# Reading an antibody interface on Armatimonadota thioredoxin

The starting design was an antibody Fv modelled against thioredoxin from an Armatimonadota bacterium. Its CDR-H3 and light-chain loops gathered around a largely hydrophobic patch, while CDR-H2 reached a pair of acidic helix residues. All structures and binding effects here were computed, and none were measured.

Target: MAVPKNPQSRVTAVKNISSSAKSVKKTKPAAQAKLPKLVDLGAEKCMPCKMMVPVLEELRKEYKGKLEVVFIDVWKDRDAGEKYKIRAIPTQIFYDKNGKELARHEGYIPKEDIIKIFKEKGVEL

Starting design: VH: QVQLVESGAEVKKPGSSVKVSCKASGGSFSSYLFSWVRQAPGQGPEWMGGIFPKSGTPKYAPKFQGRVTITADDFAGTVYMELSSLRSEDTAMYYCAKQYLGLTDLYIDVWGKGTTVTVSS VL: QSVLTQPPSVSAAPGQKVTISCSGSSSNIGYFGASWYQQLPGTAPKLLIYDDDKRPSGIPDRFSGSKSGTSATLGITGLQTGDEADYYCGTFDVNPVSQWVFGGGTKLTVL

Modelled complex:
């Protein structure tokens, strides 16, 4: 686990039943893609999820037109955890341009490591 | 029970480099987030950068970008910080530190005892 | 120069109470909360308060913390001479980049 010492991430999620912010629309891997895709599944009050926010923003700016970046709030999209078969938040799922899942990572991950994973899986961004 | 021990004190001339090591014990080294934090005399702590040893990818504070290199050796359980082009204002106590990142909290969990780097002509 | 602003010093007599403020912003304390560190003379900092108001094991309940908006406060009651130290607030910040930031510190003198 990339997250230090806390063995379970779901306990705090029970505390945050609602938010006024709407979740990012849940998507299955889409046939639309001419772009590889990163999906980050998390929650608003999860600390490593909060640390992912600037990572996602930097990726969106730096790889505009080269990478699709999606955030899904699993408390607003209650089916996302089961649909994507995640067991911890945050979880990042890496897709190629055709929607094939390349890799997963659990916990906080810096931008440079995201780029490295895509490269190791044959996707040059 | 994580313990962090920095290498011994150093006296350096301006323009040179220093490399400080930090031996970690009592835990799972590759799962930690490490930081280097310095403290000049009479000042507060100043974060220089950090590393997640599993990934090997460091992050640096903008002030130190280009002069600092942080690395980790999983086998040795050791984190390193190298600061180049030293100036007198780099005279400080240098701390290795371990972060805790839980589901709802983030803080500096463990500080090393620190090591002094003195830059003088 | 510090991103987080603290008073440079506070003082009070043994048995009295002090508070130490820490002023930050929405990108740091407002978003991530705050932690407090005690630095006794000649020693490294030590975690005193985390997640705004929580105490690690071994820290007596006369040390307390709170947060309001973008500011954090450390409270110390029943002051003892052994409390003479520098106190620092710290937090994570995302503006302009992801990094740790600390206050300049507050020196507590117990008279």
């Amino acid at each position: 686990m990339a997250v230090p010492k806390n063995p379970q991430s779901r306990v705090t999620a029970v505390k945050n039943i609602s938010s006024s912010a709407k979740s990012v629309k849940k998507t299955k891997p889409a046939a639309q893609a001419k772009l590889p895709k990163l999906v980050d599944l998390g929650a608003e009050k999860c600390m490593p999820c909060k640390m992912m926010v600037p990572v996602l923003e930097e990726l969106r700016k730096e790889y505009k037109g080269k990478l699709e970046v999606v955030f899904i709030d699993v408390w607003k999209d209650r089916d996302a955890g089961e649909k994507y078969k995640i067991r911890a938040i945050p979880t990042q799922i890496f897709y190629d341009k055709n929607g094939k899942e390349l890799a997963r990572h659990e916990g906080y991950i810096p931008k440079e490591d995201i780029i490295k994973i895509f490269k190791e899986k044959g996707v040059e961004l | 029970q994580v313990q962090l021990v920095e290498s011994g004190a150093e006296v350096k001339k301006p323009g040179s480099s220093v490399k400080v090591s930090c031996k970690a014990s009592g835990g799972s080294f590759s799962s930690y987030l490490f930081s280097w934090v310095r403290q000049a005399p009479g000042q507060g702590p100043e974060w220089m950068g950090g590393i997640f040893p599993k990934s090997g990818t460091p992050k640096y504070a903008p002030k130190f970008q280009g002069r600092v290199t942080i690395t980790a050796d999983d086998f040795a359980g050791t984190v390193y910080m190298e600061l180049s082009s030293l100036r007198s204002e780099d005279t400080a106590m240098y701390y290795c530190a371990k972060q805790y990142l839980g589901l709802t909290d983030l803080y500096i969990d463990v500080w090393g005892k620190g090591t002094t780097v003195t830059v003088s002509s | 120069q510090s991103v987080l602003t603290q008073p440079p010093s506070v003082s009070a007599a043994p048995g009295q109470k002090v508070t130490i403020s820490c002023s930050g912003s929405s990108s740091n304390i407002g978003y991530f909360g705050a932690s407090w560190y005690q630095q006794l003379p000649g020693t490294a900092p030590k975690l005193l308060i985390y997640d705004d108001d929580k105490r690690p094991s071994g820290i007596p309940d006369r040390f307390s913390g709170s947060k309001s908006g973008t500011s954090a406060t450390l409270g110390i009651t029943g002051l003892q001479t052994g409390d003479e130290a520098d106190y620092y607030c710290g937090t994570f910040d995302v503006n302009p980049v992801s990094q740790w930031v600390f206050g300049g510190g507050t020196k507590l003198t117990v008279l």

Numbering is sequential along each chain. Binder residues are marked VH or VL, and unmarked residues belong to the target.

VH L101 lay against M47, P48 and M51, and VH L106 against M47. VH L103 touched C46 and shared a backbone hydrogen bond with M47. VH S55 and VH T57 both hydrogen-bonded to D113, the latter also touching E112. VL Y31 contacted K50 and bonded to it through its own backbone, VL F32 covered M47 and K50, VL F92 met M51, and VL V94 met P54.

Each mutant was built on and compared with the template, meaning the best design so far. Changes came in pairs, so individual effects remain uncertain.

## CDR-H2 and the methionine patch

VH S55→F with VH L106→I was inferior to the starting design by the score. The phenylalanine traded a hydrogen bond to D113 for packing against H105, I109, P110 and D113, while the isoleucine reached M51 as well as M47. The pose shifted, suggesting that the added bulk did not fit the original arrangement.

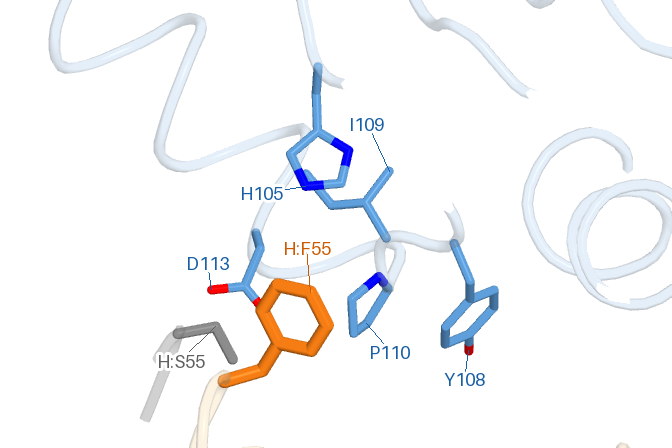
VH S55→F near H105, I109, P110 and D113, with the old side chain gray, the new one orange and target residues blue. Each close-up shows one of several predicted models, with close polar atoms joined by dashes; only those that persist from model to model count as bonds in the text.

VL F92→Y with VL V94→T gave a better predicted binder and became the template. The tyrosine still rested on M51 and the threonine on P54. Both changes roughly preserve shape while adding a hydroxyl, which may suit a partly exposed rim, though the unchanged contacts do not explain the gain. In this template, VH L106 and VL F32 also reached M51.

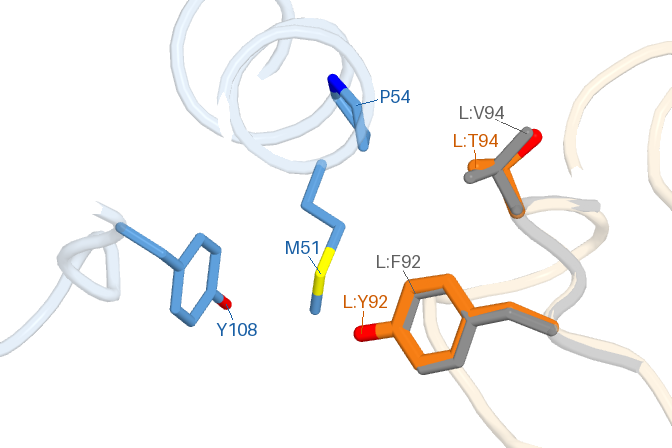
VL F92→Y and VL V94→T beside M51, P54 and Y108.

Pairing VH L106→G with VL Y31→D was far inferior by the score. The complex could not be modelled with confidence, so no new contacts can be described. Glycine removed the side chain covering M47 and M51, and aspartate removed the ring against K50. Any attraction to that lysine apparently failed to compensate.

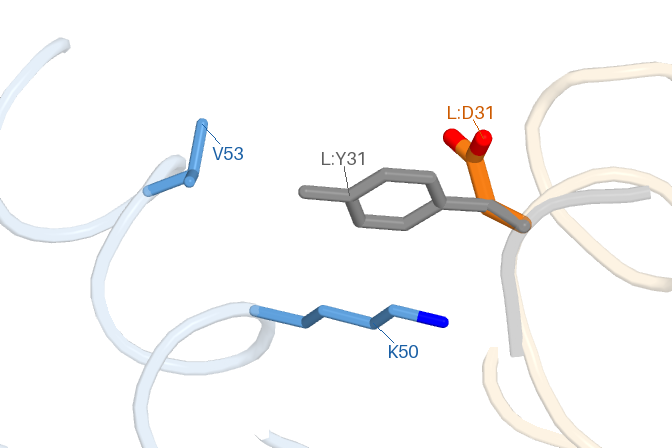
VL Y31→D laid onto the template's pose, near K50 and V53.

## The tip of CDR-H3 and its flanking loops

A far poorer predicted binder came from VH G102→Q with VH L103→W. The glycine had only grazed M47 and P48, and the glutamine grazed S9 and P48. The tryptophan kept the backbone bond to M47 but left C46 for A13, in a shifted pose. The loop tip may have little room for enlargement.

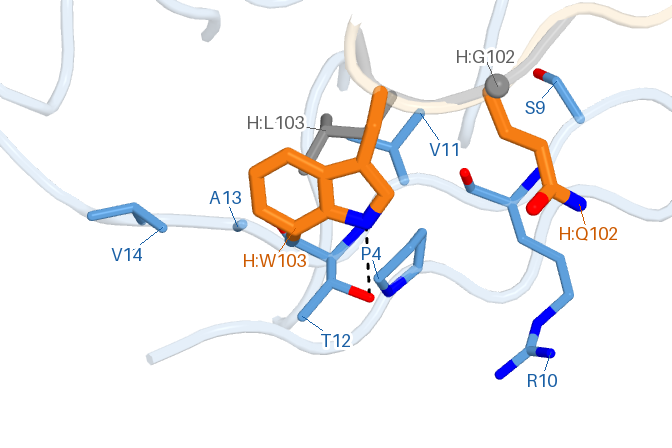
VH L103→W and VH G102→Q near target residues S9 to V14, with the old binder laid onto the new pose.

VH S55→G with VH G102→Y was also far inferior by the score, and yielded no reliable pose. One change removed the hydroxyl that bonded to D113, and the other put a ring where there had been no side chain. Glycine can adopt backbone angles that other residues resist, so the loop's shape may have suffered.

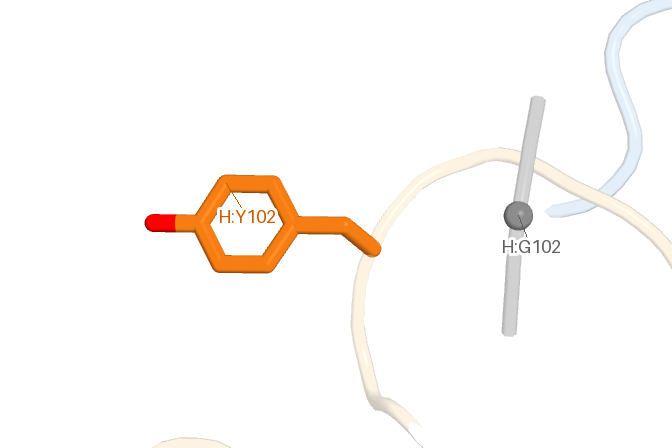
VH G102→Y laid onto the template's pose, with no target residue close enough to draw.

Combining VH S55→V with VL Y31→R made a much poorer predicted binder. Valine touched P110 and D113 but had no hydroxyl for the serine's hydrogen bond. Arginine retained the backbone bond to K50 without the tyrosine's packing. The pose moved, and either change could have been responsible.

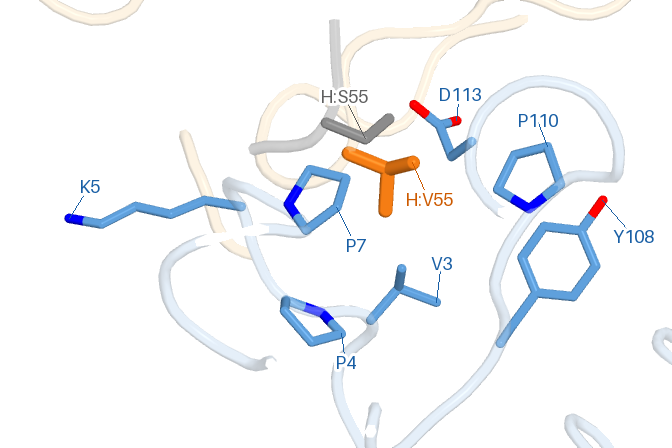
VH S55→V near P7, Y108, P110 and D113, with the old binder laid onto the new pose.

The mutant carrying VH T57→I and VL Y31→W was inferior by the score. Tryptophan kept the existing K50 contacts, added a hydrogen bond to that residue's backbone and reached V53. Isoleucine lay against E112 and D113 but lost the threonine's hydrogen bond. Placing hydrocarbon against two carboxylates may have outweighed the new contacts.

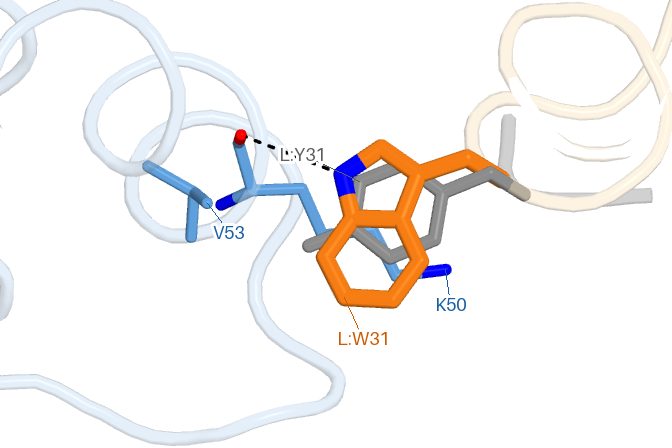
VL Y31→W beside K50 and V53.

## The CDR-H3 leucines and their light-chain neighbour

With VH L101→P and VH L106→Y, the design was a far poorer predicted binder. Proline lost the leucine's hold on M47, P48 and M51, and tyrosine left the methionines for P48 and Y108. In the shifted pose, VH S55 packed against D113 and made a backbone bond to K116, but VH L103 lost its bond to M47. Proline restricts the backbone, which may have distorted the loop.

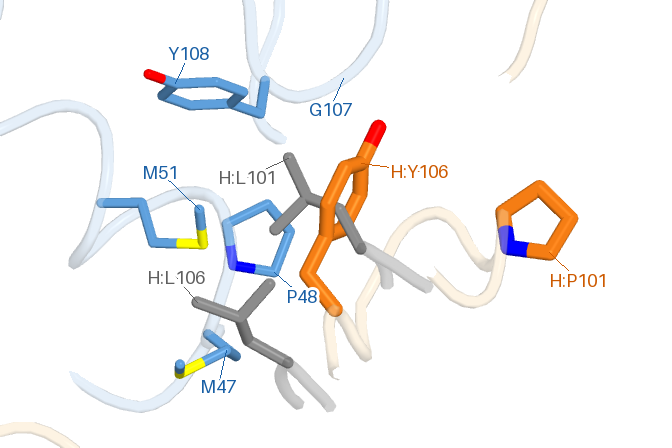
VH L106→Y and VH L101→P near M47, P48, M51 and Y108, with the old binder laid onto the new pose.

VH L101→T with VL F32→M proved inferior by the score. The Fv adopted a different pose, with threonine packing and backbone-bonding to I89, and methionine touching W75. Both original side chains had covered M47 and M51, so together they probably helped fix the Fv at that site.

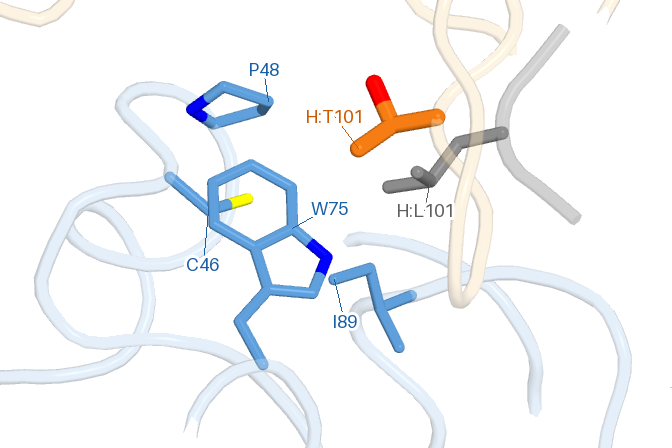
VH L101→T near C46, P48, W75 and I89, with the old binder laid onto the new pose.

## The acidic edge and CDR-L3

VH S55→G with VH D105→E was about level by the score, and the template stayed. Glycine lost the D113 bond, while glutamate brushed M47 just as aspartate had. The serine's bond therefore looked dispensable, unless the glutamate offset its loss. That points toward bulk as the earlier problem at VH 55, and toward VH G102→Y in the other mutant carrying VH S55→G.

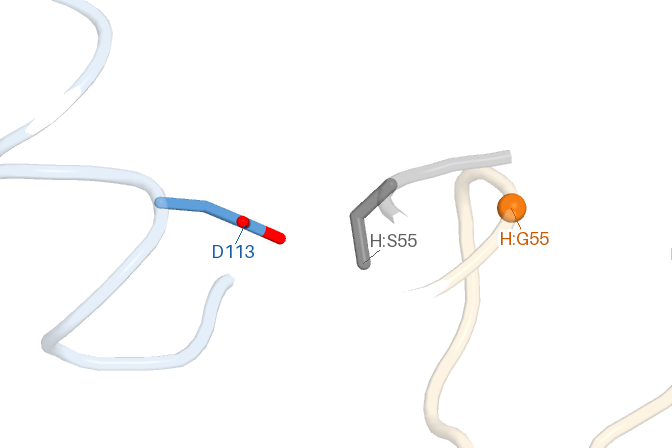
VH S55→G beside D113.

VH T57→R with VL Y31→R was a much poorer predicted binder. VH R57 formed a salt bridge with D113 and touched P110 and E112, while VL R31 kept only the backbone bond to K50. VL Y92 gained M47, but VH S55 lost its D113 bond and VH L106 lost M51. The long arginine in CDR-H2 may have matched the charge at the expense of nearby fit.

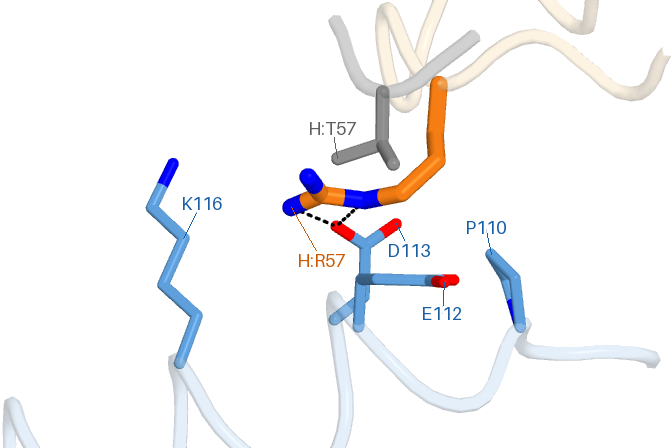
VH T57→R among P110, E112, D113 and K116.

Changing VH G102→D and VL Y92→T left the design far inferior by the score. Aspartate made only the glycine's glancing contacts with M47 and P48, and threonine no longer reached M51. The pose shifted, bringing VH K59 into a salt bridge with E58. Losing the ring, the glycine's flexibility, or both could explain the result.

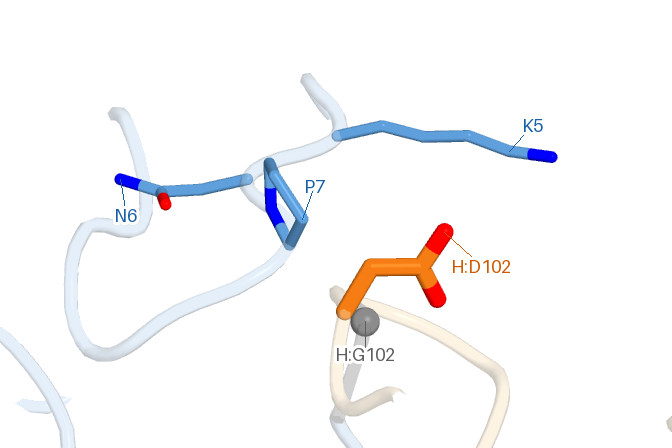
VH G102→D near K5, N6 and P7, with the old binder laid onto the new pose.

VH T57→I with the reversion VL Y92→F produced a poorer predicted binder. Phenylalanine stayed on M51, and isoleucine kept E112 but lost the bond to D113. Both mutants with this isoleucine had now fallen behind, consistent with a useful threonine hydroxyl, although the reversion may have contributed.

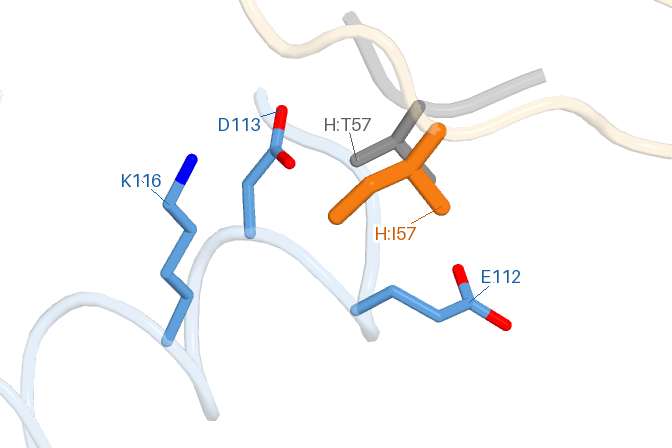
VH T57→I near E112, D113 and K116.

## Around M47 and K50

VH L101→F with VH L103→D was far inferior by the score. The ring kept P48 and M51 but exchanged M47 for Y108. Aspartate preserved the backbone bond to M47 and lost the packing on C46. A charge probably suits this nonpolar spot badly, and the backbone bond alone was not enough.

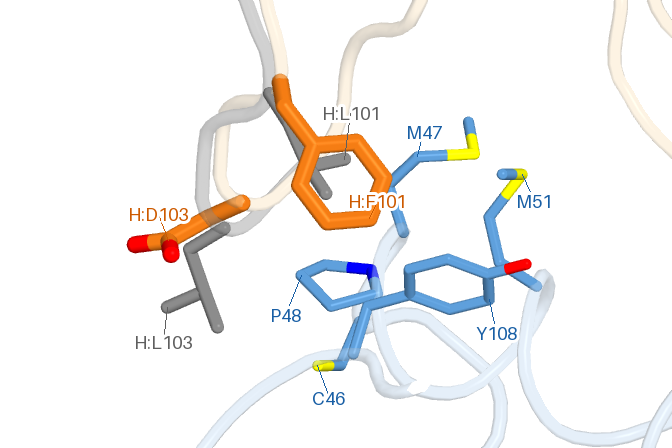
VH L101→F and VH L103→D around C46, M47, P48, M51 and Y108.

VL G30→D with VL Y31→R was superior by the score and became the template. Like the glycine before it, the aspartate had no lasting target contact. Arginine kept the backbone bond to K50 and gave up the ring's packing, so the contacts do not explain the improvement. The aspartate might balance the arginine's charge or steady the loop. Alternatively, the earlier mutants with this arginine may have suffered mainly from their CDR-H2 changes.

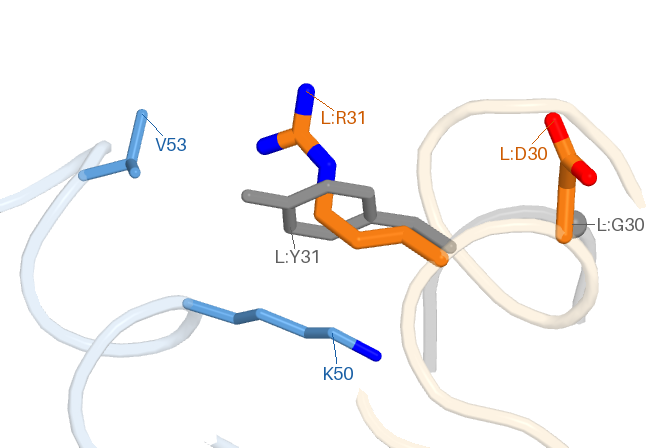
VL Y31→R and VL G30→D near K50 and V53.

Against that template, VH P58→A with VH D105→Y was a poorer predicted binder. Neither proline nor alanine held a target contact, and tyrosine only skimmed M47, as aspartate had. The pose shifted and VH T57 picked up P110. An indirect effect on loop shape is plausible, but the contacts leave the cause open.

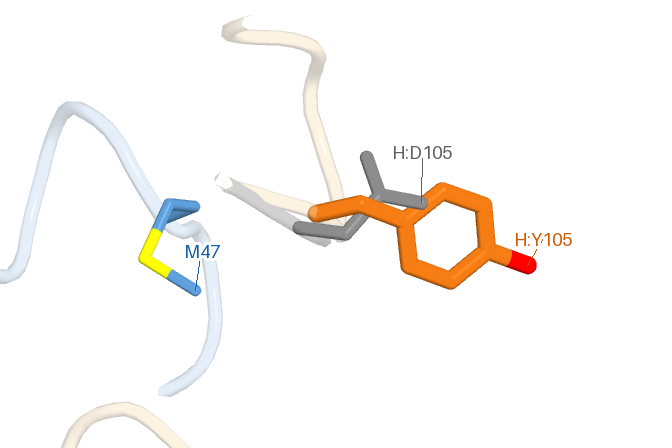
VH D105→Y beside M47.

## What this surface asks of a binder

The best design carried VL G30→D, VL Y31→R, VL F92→Y and VL V94→T, with VH unchanged. It was a far better predicted binder than the start, though its modelled interface was only moderately confident.

Best design: VH: QVQLVESGAEVKKPGSSVKVSCKASGGSFSSYLFSWVRQAPGQGPEWMGGIFPKSGTPKYAPKFQGRVTITADDFAGTVYMELSSLRSEDTAMYYCAKQYLGLTDLYIDVWGKGTTVTVSS VL: QSVLTQPPSVSAAPGQKVTISCSGSSSNIDRFGASWYQQLPGTAPKLLIYDDDKRPSGIPDRFSGSKSGTSATLGITGLQTGDEADYYCGTYDTNPVSQWVFGGGTKLTVL

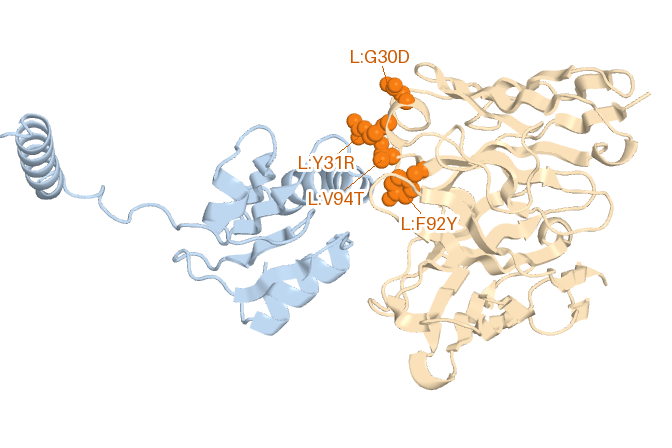
The final complex, with the target pale blue, the binder pale orange and side chains that differ from the start as orange spheres.

The predictions favor a close hydrophobic fit over C46, M47, P48 and M51. That means leucines at VH 101, 103 and 106, aromatic rings at VL 32 and 92, and the backbone bond from VH 103 to M47. Glycine appears best at VH 102, since every mutant replacing it fell far behind, though always alongside another change.

Toward the edges, the predictions favor threonine at VH 57 bonding to D113 and a small residue at VH 55, with VH F52 resting on Y108 in the final model. On the light-chain side, they favor VL Y92 with VL T94 over M51 and P54, and VL D30 with VL R31 near K50, each supported only as a pair.

They argue against bulk in CDR-H2 or at the CDR-H3 tip, against charge or proline in the hydrophobic centre, and against trusting a new salt bridge or extra packing that disturbs the existing fit.